User: Here is the target, a thioredoxin from Agaricomycetidae: MVEKIESMEQFQKLINGDVPVVIDCYADWCGPCRTIAPIFAKLSDEFTQVKFYKLNIDEQQDISNKLQIRSIPAFFIFRKGNKIEELVGANPSALRVRIHRSLAGCPS

And here is the starting binder, a nanobody: EVQLQASGGGLVQAGGSLRLSCAASRSLFNIIRTGWYRQAPGKQRELVASIFSDGSTKYPDSVKGRFAISRDNAENTVYLQMNSLKPEDTAVYYCNTVTEGYILFWGQGTQVTVSS

Co-folded model of the target and the binder:
Amino acid sequence: MVEKIESMEQFQKLINGDVPVVIDCYADWCGPCRTIAPIFAKLSDEFTQVKFYKLNIDEQQDISNKLQIRSIPAFFIFRKGNKIEELVGANPSALRVRIHRSLAGCPS
Amino acid sequence: EVQLQASGGGLVQAGGSLRLSCAASRSLFNIIRTGWYRQAPGKQRELVASIFSDGSTKYPDSVKGRFAISRDNAENTVYLQMNSLKPEDTAVYYCNTVTEGYILFWGQGTQVTVSS
């Protein structure tokens, strides 16, 4: 299940948690963002140990600036306040690898 | 390094008009979209106009009918025509241009102040 980030407070709480959180940064006018969105949703069903969120860069400009987003789609994985993975571009296989890699060191 | 510059801001009385310009320090090619945003004191930056490569435009209800985004034939400059200005339109206005590959270019803003 992919949930939406609605505030800076929510964002800060999510990125500081104990489980990895994957954030899909998008805009409504971005074609490649729309193309990868259903793939991101399927990954959320496969990797149930990871939290999946999306961020509309037009609705959350302060968060977008904090993340220093220079191209979209962009994907960030956070855990315990640290950015542990980053991917720019609509690349499903690279995205899967990074999500899988984010589980390293998590209790199985 | 490409930089965008928003200009044309200033002080205007309510009911007045301003035209803002967004120009790049170097020519940008294969532009997909340019957007105008504003940030009022104590508020988040918000989108107020978009123009796409096919010429289509979009506006939120708060400015629809009062603001018009346009692009010159050379595609080097994007304008925001702001009419019937209200004190609540007071903000710093920013532009953003998106090129092929969905690469985002932001610029410095221009202050618009609307007095009653």
């Amino acid at each position: 299940m992919v949930e939406k980030i609605e505030s800076m407070e929510q964002f800060q709480k999510l990125i500081n948690g104990d489980v990895p959180v994957v954030i899909d940064c998008y805009a409504d006018w971005c074609g490649p963002c729309r193309t990868i969105a259903p793939i991101f949703a399927k990954l959320s069903d496969e990797f149930t140990q990871v939290k999946f969120y999306k961020l509309n860069i037009d609705e959350q400009q302060d968060i977008s600036n904090k993340l220093q987003i220079r191209s979209i789609p962009a994907f960030f994985i956070f855990r315990k306040g640290n950015k542990i993975e980053e991917l720019v571009g609509a690349n499903p296989s690279a995205l899967r690898v990074r999500i899988h890699r984010s589980l390293a060191g998590c209790p199985s | 390094e490409v930089q965008l510059q928003a200009s044309g801001g200033g002080l205007v009385q309510a009911g007045g008009s301003l035209r803002l310009s967004c120009a790049a320090s170097r020519s940008l090619f294969n532009i997909i979209r340019t957007g105008w945003y504003r940030q009022a004191p104590g508020k988040q930056r918000e989108l107020v106009a978009s123009i796409f490569s096919d010429g289509s435009t979009k506006y939120p209800d708060s400015v629809k009918g009062r603001f018009a985004i346009s692009r010159d034939n050379a595609e080097n400059t994007v304008y925001l025509q702001m009419n019937s200005l209200k004190p609540e339109d007071t903000a710093v206005y920013y532009c953003n241009t998106v090129t092929e590959g969905y690469i985002l270019f932001w610029g410095q803003g221009t202050q618009v102040t609307v007095s009653s």

Where do they meet?

Model: The site spans the target's Trp29 to Pro32, Ile57 to Asp62, Asn65, and the Ile69 to Ile72 loop. The binder's Arg33 (CDR1), Phe52 (CDR2), Val98 and Tyr102 (both CDR3) gather around the target's Trp29. CDR3 also makes backbone hydrogen bonds with the target's Arg70 and Ile72, while framework residues meet its Asp58 and Gln61. Numbering is sequential along each chain, with no antibody scheme. Every structure and binding verdict here is computed, not measured.

User: Suppose the binder carries Tyr102Asn and Ile103Tyr. Is it poorer than the baseline, our best design so far?

Model: Yes, it is predicted to be far poorer, with no reliable pose. Tyr102 lies against the target's Trp29, Cys30, Pro32 and Ile72, a surface that small, polar asparagine probably covers less well. Ile103 only grazes the target's Arg70 and Ser71. Either substitution could be responsible.

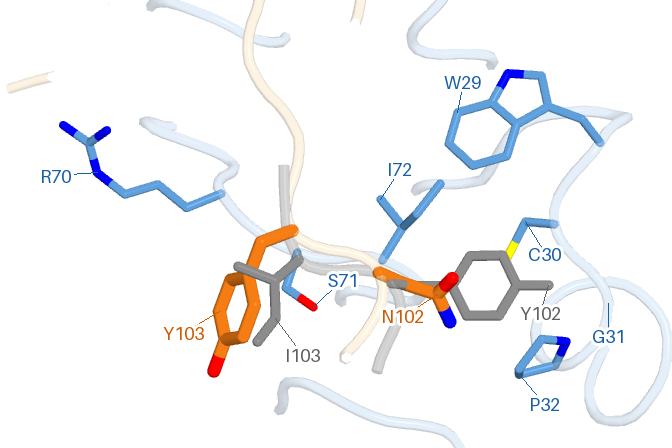
Tyr102Asn and Ile103Tyr near the target's Trp29, Pro32 and Ile72, with old side chains gray, new ones orange and target residues blue. Dashes in these pictures mark polar contacts in a single prediction; the description keeps to bonds found in a majority of the models.

User: What happens to binding with Phe52Leu and Val98Ile?

Model: It likely drops sharply. Both original side chains touch the target's Trp29, and the mutant cannot be placed with confidence. The replacements are still hydrophobic, so shape may matter here.

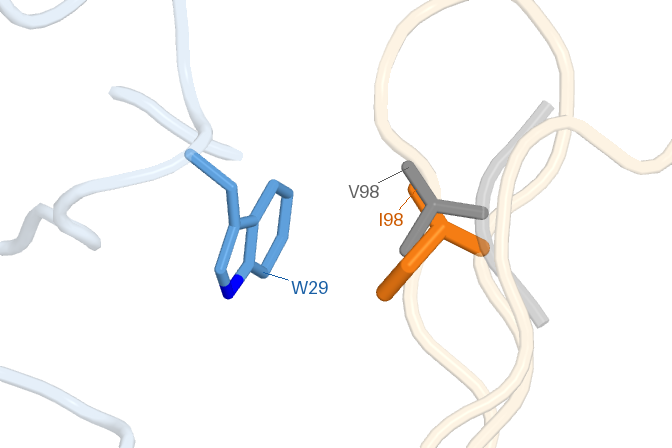
Val98Ile beside the target's Trp29.

User: Should Arg33Lys and Val98Trp go into affinity maturation?

Model: They are optional; predicted binding is about unchanged. Lys33 keeps the contact with the target's Trp29 and forms a salt bridge with its Asp58. Trp98 reaches beyond Trp29 to the target's Ile57, Ser71 and Ile72. However, the binder's Tyr37 and Gly101 lose hydrogen bonds, so gains and losses may cancel. The baseline stays.

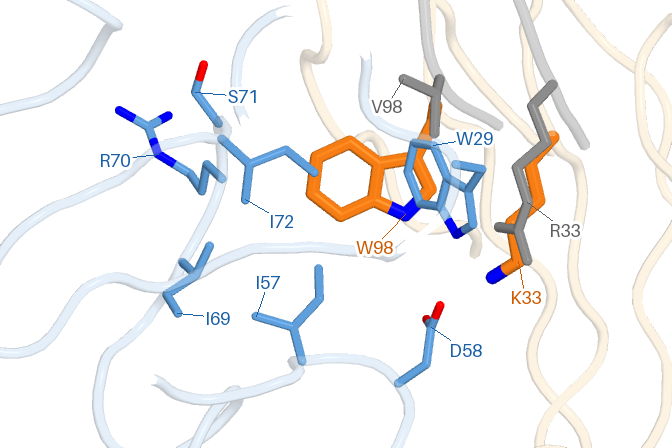
Val98Trp and Arg33Lys with the target's Trp29, Ile57, Asp58 and Ile72.

User: Do Arg33Trp and Tyr102Ser give the target a stronger partner?

Model: No, a much weaker one is predicted, and its placement is uncertain. Both positions originally touch the target's Trp29. Tryptophan trades a flexible cation for a rigid ring, while serine removes most of the tyrosine's surface.

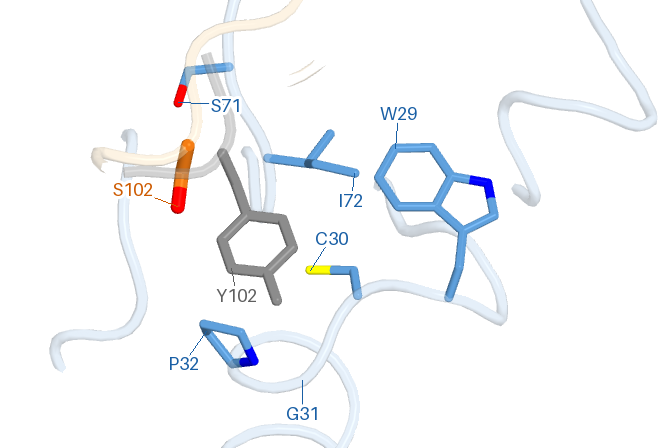
Tyr102Ser, laid onto the baseline pose, near the target's Trp29, Pro32 and Ile72.

User: Is the version with Phe52Met and Glu100Arg a better binder?

Model: Yes, it is predicted to be better, and it becomes the baseline. Met52 touches the target's Trp29 as phenylalanine does, and its flexible chain may fit the ring more comfortably. Position 100 in CDR3 reverses charge but has no stable contact before or after. The contacts don't reveal which substitution helps.

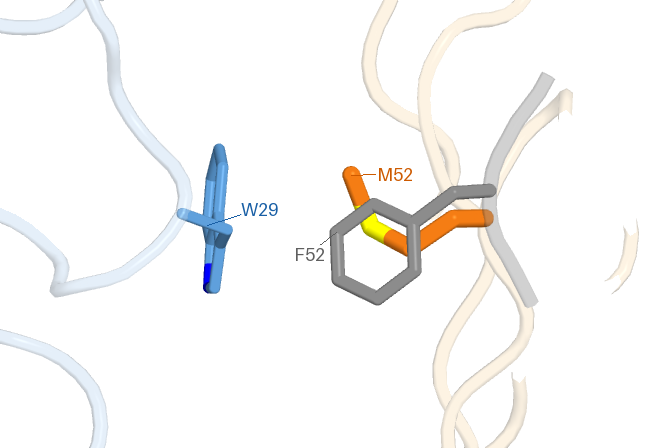
Phe52Met against the target's Trp29.

User: Suppose we add Val98Met, Gly101Thr, Tyr102Phe and Leu104Gln. Does the binder become poorer?

Model: Yes, far poorer in the prediction, with no dependable pose. All four are CDR3 contact positions. Threonine restricts the backbone where Gly101 hydrogen-bonds to the target's Ser71, and glutamine is polar where Leu104 rests on its Arg70 and Ser71. No single cause can be picked out.

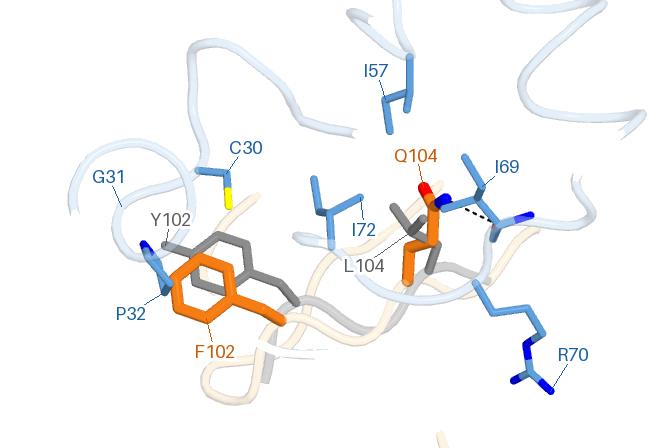
Tyr102Phe and Leu104Gln near the target's Pro32, Ile69, Arg70 and Ile72.

User: How does binding respond to Arg33Met and Gly101Asp?

Model: It likely falls steeply, and no convincing pose emerges. In this baseline, Arg33 both lies against the target's Trp29 and forms a salt bridge with its Asp58, which neutral methionine cannot do. Aspartate at 101 might also strain the loop.

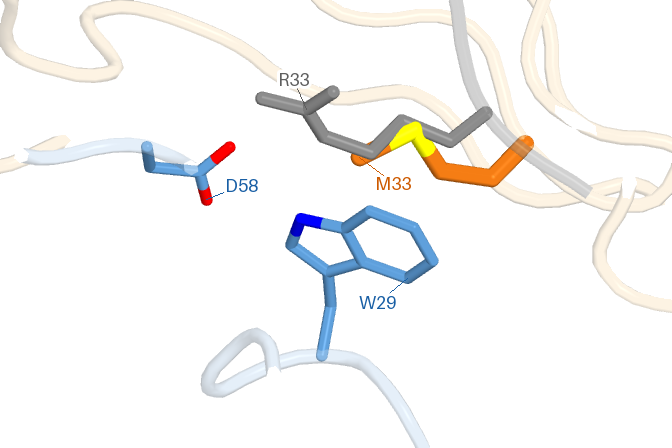
Arg33Met near the target's Trp29 and Asp58.

User: Are Tyr102Met and Leu104Asp worth including?

Model: No, they seem to undermine predicted binding badly, leaving the pose unresolved. Methionine lacks the flat ring that covers the target's Trp29 and Pro32. Aspartate might look suited to the target's Arg70, but Leu104 meets that residue through backbone bonding and nonpolar contact, and burying a charge there could be costly.

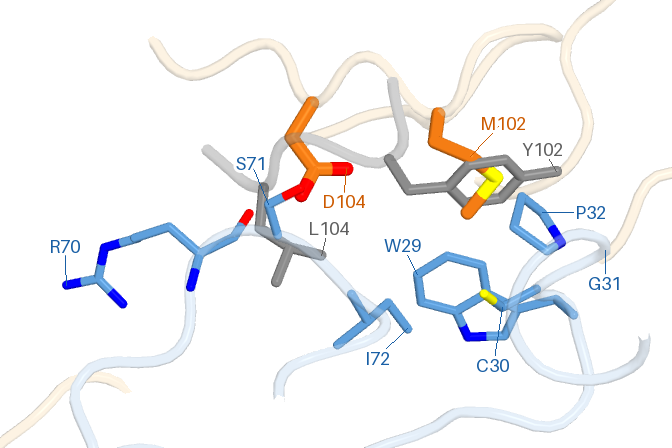
Tyr102Met and Leu104Asp near the target's Trp29, Pro32 and Arg70.

User: Would Tyr102Gly with Leu104Phe make a stronger partner?

Model: No, an equivalent one is predicted, so the baseline stays. Gly102 loses the tyrosine's side-chain contacts but keeps the backbone bond to the target's Ile72. Phe104 keeps the one to the target's Arg70 and now touches its Ile69. The pose shifts, and the binder's Ile32 meets the target's Trp29 as Arg33 leaves it. Tyr102 is thus dispensable in this setting, perhaps because the new contacts compensate.

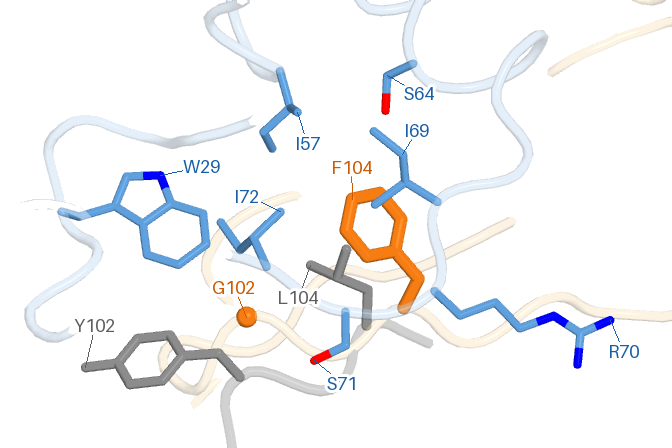
Leu104Phe and Tyr102Gly with the target's Trp29, Ile69, Arg70 and Ile72.

User: Does the mutant with Thr34Glu and Met52Phe beat the baseline?

Model: No, it is predicted to bind more poorly. The restored Phe52 lacks Met52's steady contact with the target's Trp29, which fits a preference for methionine. Position 34 in CDR1 makes no lasting contact either way, though glutamate could act indirectly.

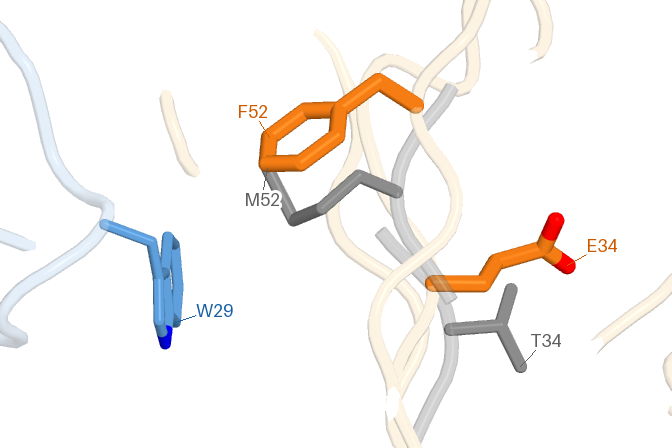
Met52Phe and Thr34Glu with the target's Trp29.

User: Suppose Arg33Ile and Leu104Val are present. Is the binder poorer?

Model: Yes, much poorer by prediction, without a trustworthy pose. Isoleucine cannot pair with the target's Asp58, and the shorter valine may fill less of the space beside its Arg70 and Ser71.

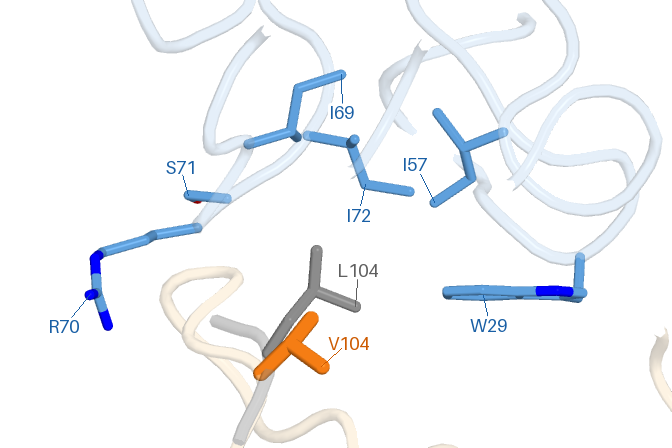
Leu104Val, laid onto the baseline pose, near the target's Ile69, Arg70 and Ser71.

User: What do Arg33Leu and Tyr102Ser do to binding?

Model: It likely goes far down, and the binder is modelled in a different pose. Leu33 holds neither the target's Trp29 nor its Asp58. Ser102 gives up the tyrosine's contacts and instead makes a backbone hydrogen bond with the target's Ala90, apparently a poor exchange.

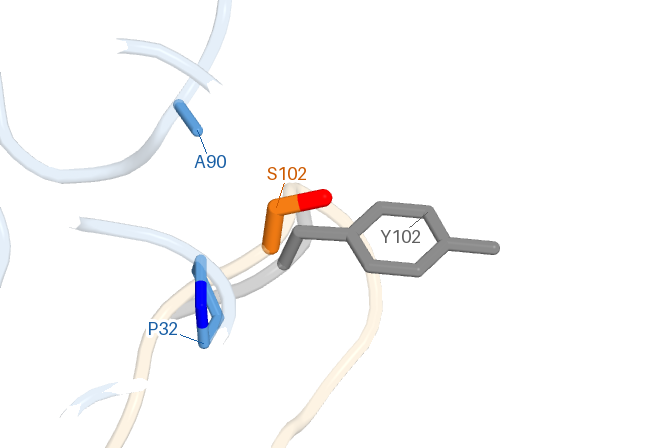
Tyr102Ser, with the old binder laid onto the new pose, near the target's Pro32 and Ala90.

User: Should Arg33Val, Tyr102Gln, Ile103Tyr and Leu104Ile go forward?

Model: No, predicted binding suffers heavily, and the pose is in doubt. The binder gives up both its charge facing the target's Asp58 and its ring over Pro32. The other two substitutions reshape the stretch beside the target's Arg70, so the blame can't be divided.

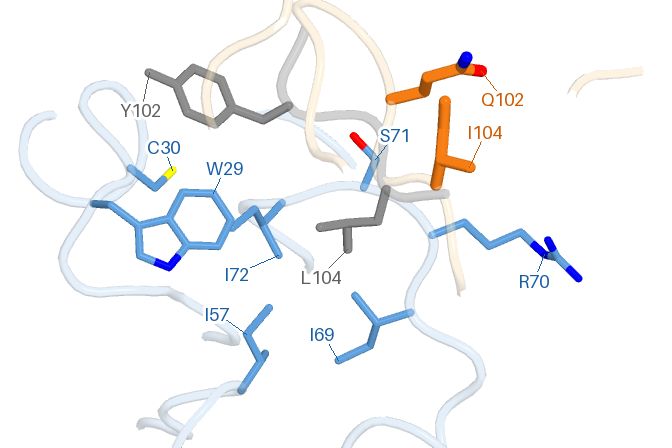
Tyr102Gln and Leu104Ile, laid onto the baseline pose, near the target's Trp29, Arg70 and Ile72.

User: Does the target get a stronger partner from Arg33Ser and Val98Thr?

Model: No, a far weaker one is expected, with no settled pose. Serine is short and uncharged, and threonine puts a hydroxyl where valine offers a methyl. Both plausibly weaken the hold on the target's Trp29.

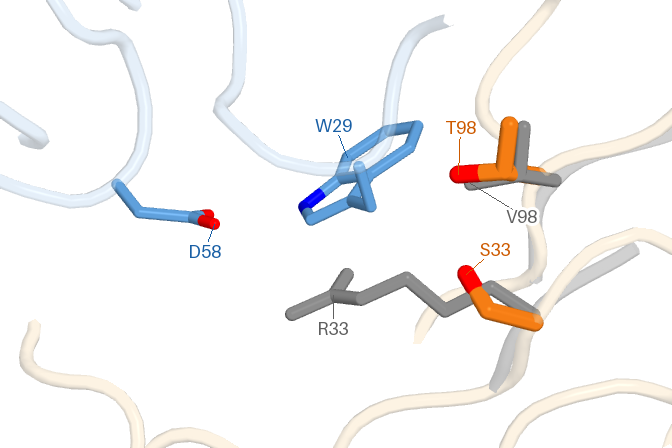
Arg33Ser and Val98Thr, laid onto the baseline pose, near the target's Trp29 and Asp58.

User: Is the Ile103Thr and Leu104Met version a better binder?

Model: Yes, it is predicted to be better, and it is the new baseline. Where Ile103 only brushes the target, Thr103 hydrogen-bonds to its Ser71, although the binder's Gly101 and Tyr102 lose their bonds to that serine. Met104 keeps the backbone bond to the target's Arg70 and extends to its Trp29, Ile57 and Ile69. A long, unbranched side chain seems to suit that hydrophobic patch, but either substitution may supply the gain.

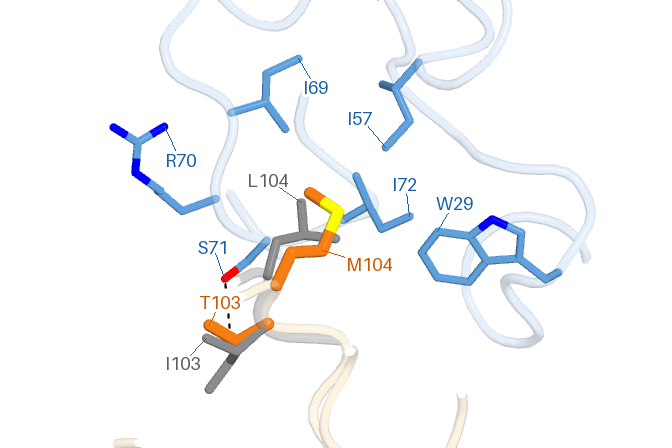
Leu104Met and Ile103Thr with the target's Trp29, Ile57, Ile69 and Ser71.

User: Suppose Thr34Ser and Thr99Val come next. Is the binder poorer?

Model: Yes, it is predicted to be poorer. Neither position, in CDR1 and CDR3 respectively, touches the target steadily before or after. The framework's Gln44 loses a hydrogen bond to the backbone of the target's Gln61, so the effect may be indirect.

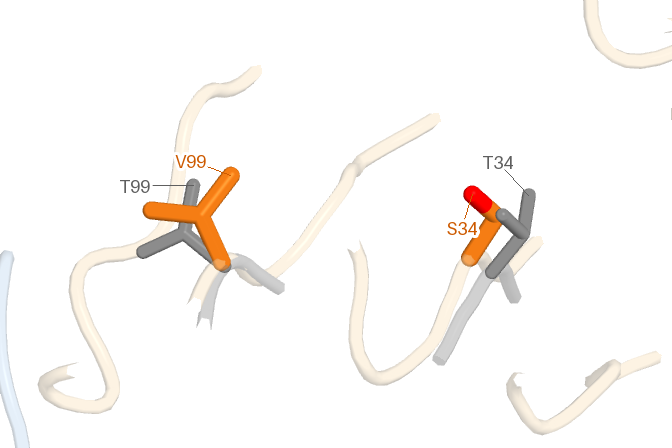
Thr34Ser and Thr99Val, with no target residue close enough to draw.

User: What happens with the binder substitutions Phe29Leu, Asn30Gly, Thr34Ser and Ser53Gly?

Model: Binding likely goes up, and this mutant becomes the baseline. None of these CDR1 and CDR2 positions has a steady target contact, old or new, so the contacts don't explain it. Glycines might let the loops settle differently. Thr34Ser also appears in the previous, weaker mutant, so it doesn't decide the outcome alone.

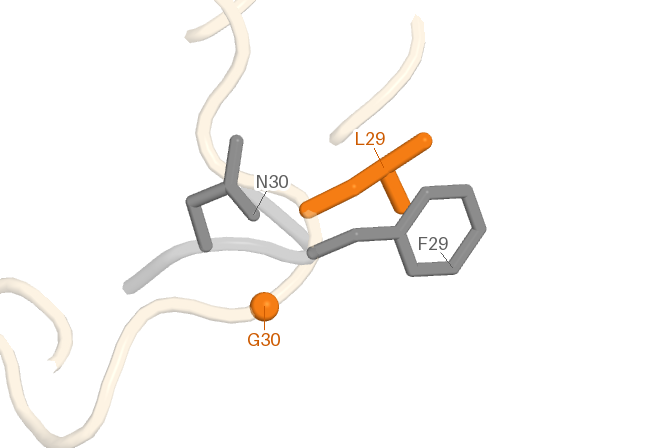
The binder's Phe29Leu and Asn30Gly, with no target residue close enough to draw.

User: Should Arg33Lys, Gly101Pro, Tyr102Phe and Thr103Ile be included?

Model: No, they seem to cut predicted binding severely. Lys33 still touches the target's Trp29 but lacks the salt bridge to its Asp58, and Ile103 loses the hydrogen bond to its Ser71. Phe102 retains the tyrosine's contacts, while Pro101 barely meets the target but may stiffen the loop. The lost polar bonds are plausible causes, though neither is isolated.

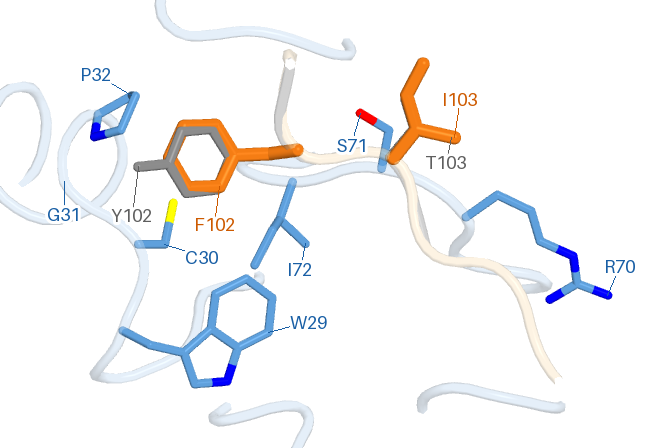
Tyr102Phe and Thr103Ile near the target's Trp29, Pro32, Ser71 and Ile72.

User: Which design is best overall?

Model: It is the one carrying Phe29Leu, Asn30Gly, Thr34Ser, Phe52Met, Ser53Gly, Glu100Arg, Ile103Thr and Leu104Met. It is predicted to bind far better than the start, with a confidently modelled interface.

Its sequence is: EVQLQASGGGLVQAGGSLRLSCAASRSLLGIIRSGWYRQAPGKQRELVASIMGDGSTKYPDSVKGRFAISRDNAENTVYLQMNSLKPEDTAVYYCNTVTRGYTMFWGQGTQVTVSS

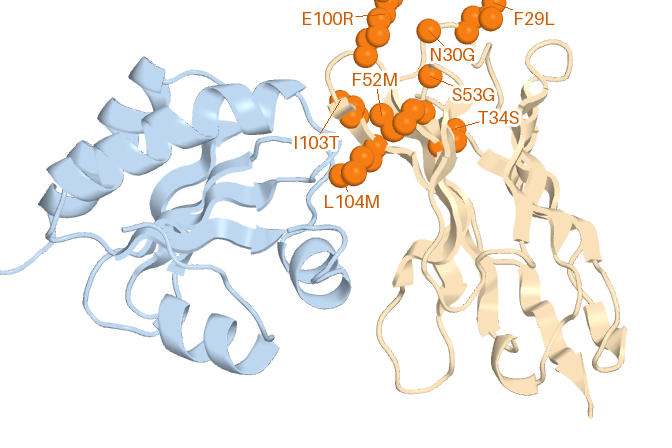
The final complex, with the target pale blue, the binder pale orange and side chains that differ from the start as orange spheres.

User: So what does this target want from a binder?

Model: The predictions favor surrounding the target's Trp29 with the binder's Arg33, Met52, Val98, Tyr102 and Met104. Position 33 seems to need a long, positive side chain that can also reach the target's Asp58. Flexible, nonpolar methionine is favored at 52 and 104, and a small hydrogen-bonding threonine at 103. Position 98 appears to suit valine, with tryptophan tolerated alongside Lys33. Tyrosine is the safest choice at 102, although glycine holds level alongside Phe104.

They also favor keeping CDR3's backbone bonds to the target's Arg70 and Ile72, and the framework's Tyr37, Gln44 and Arg45, which hydrogen-bond along the target's Asp58 to Asn65 stretch. They argue against neutral residues at 33, replacing Gly101, polar substitutes at 102, and polar or beta-branched residues at 104. Every mutant combines substitutions, so each of these preferences is an inference.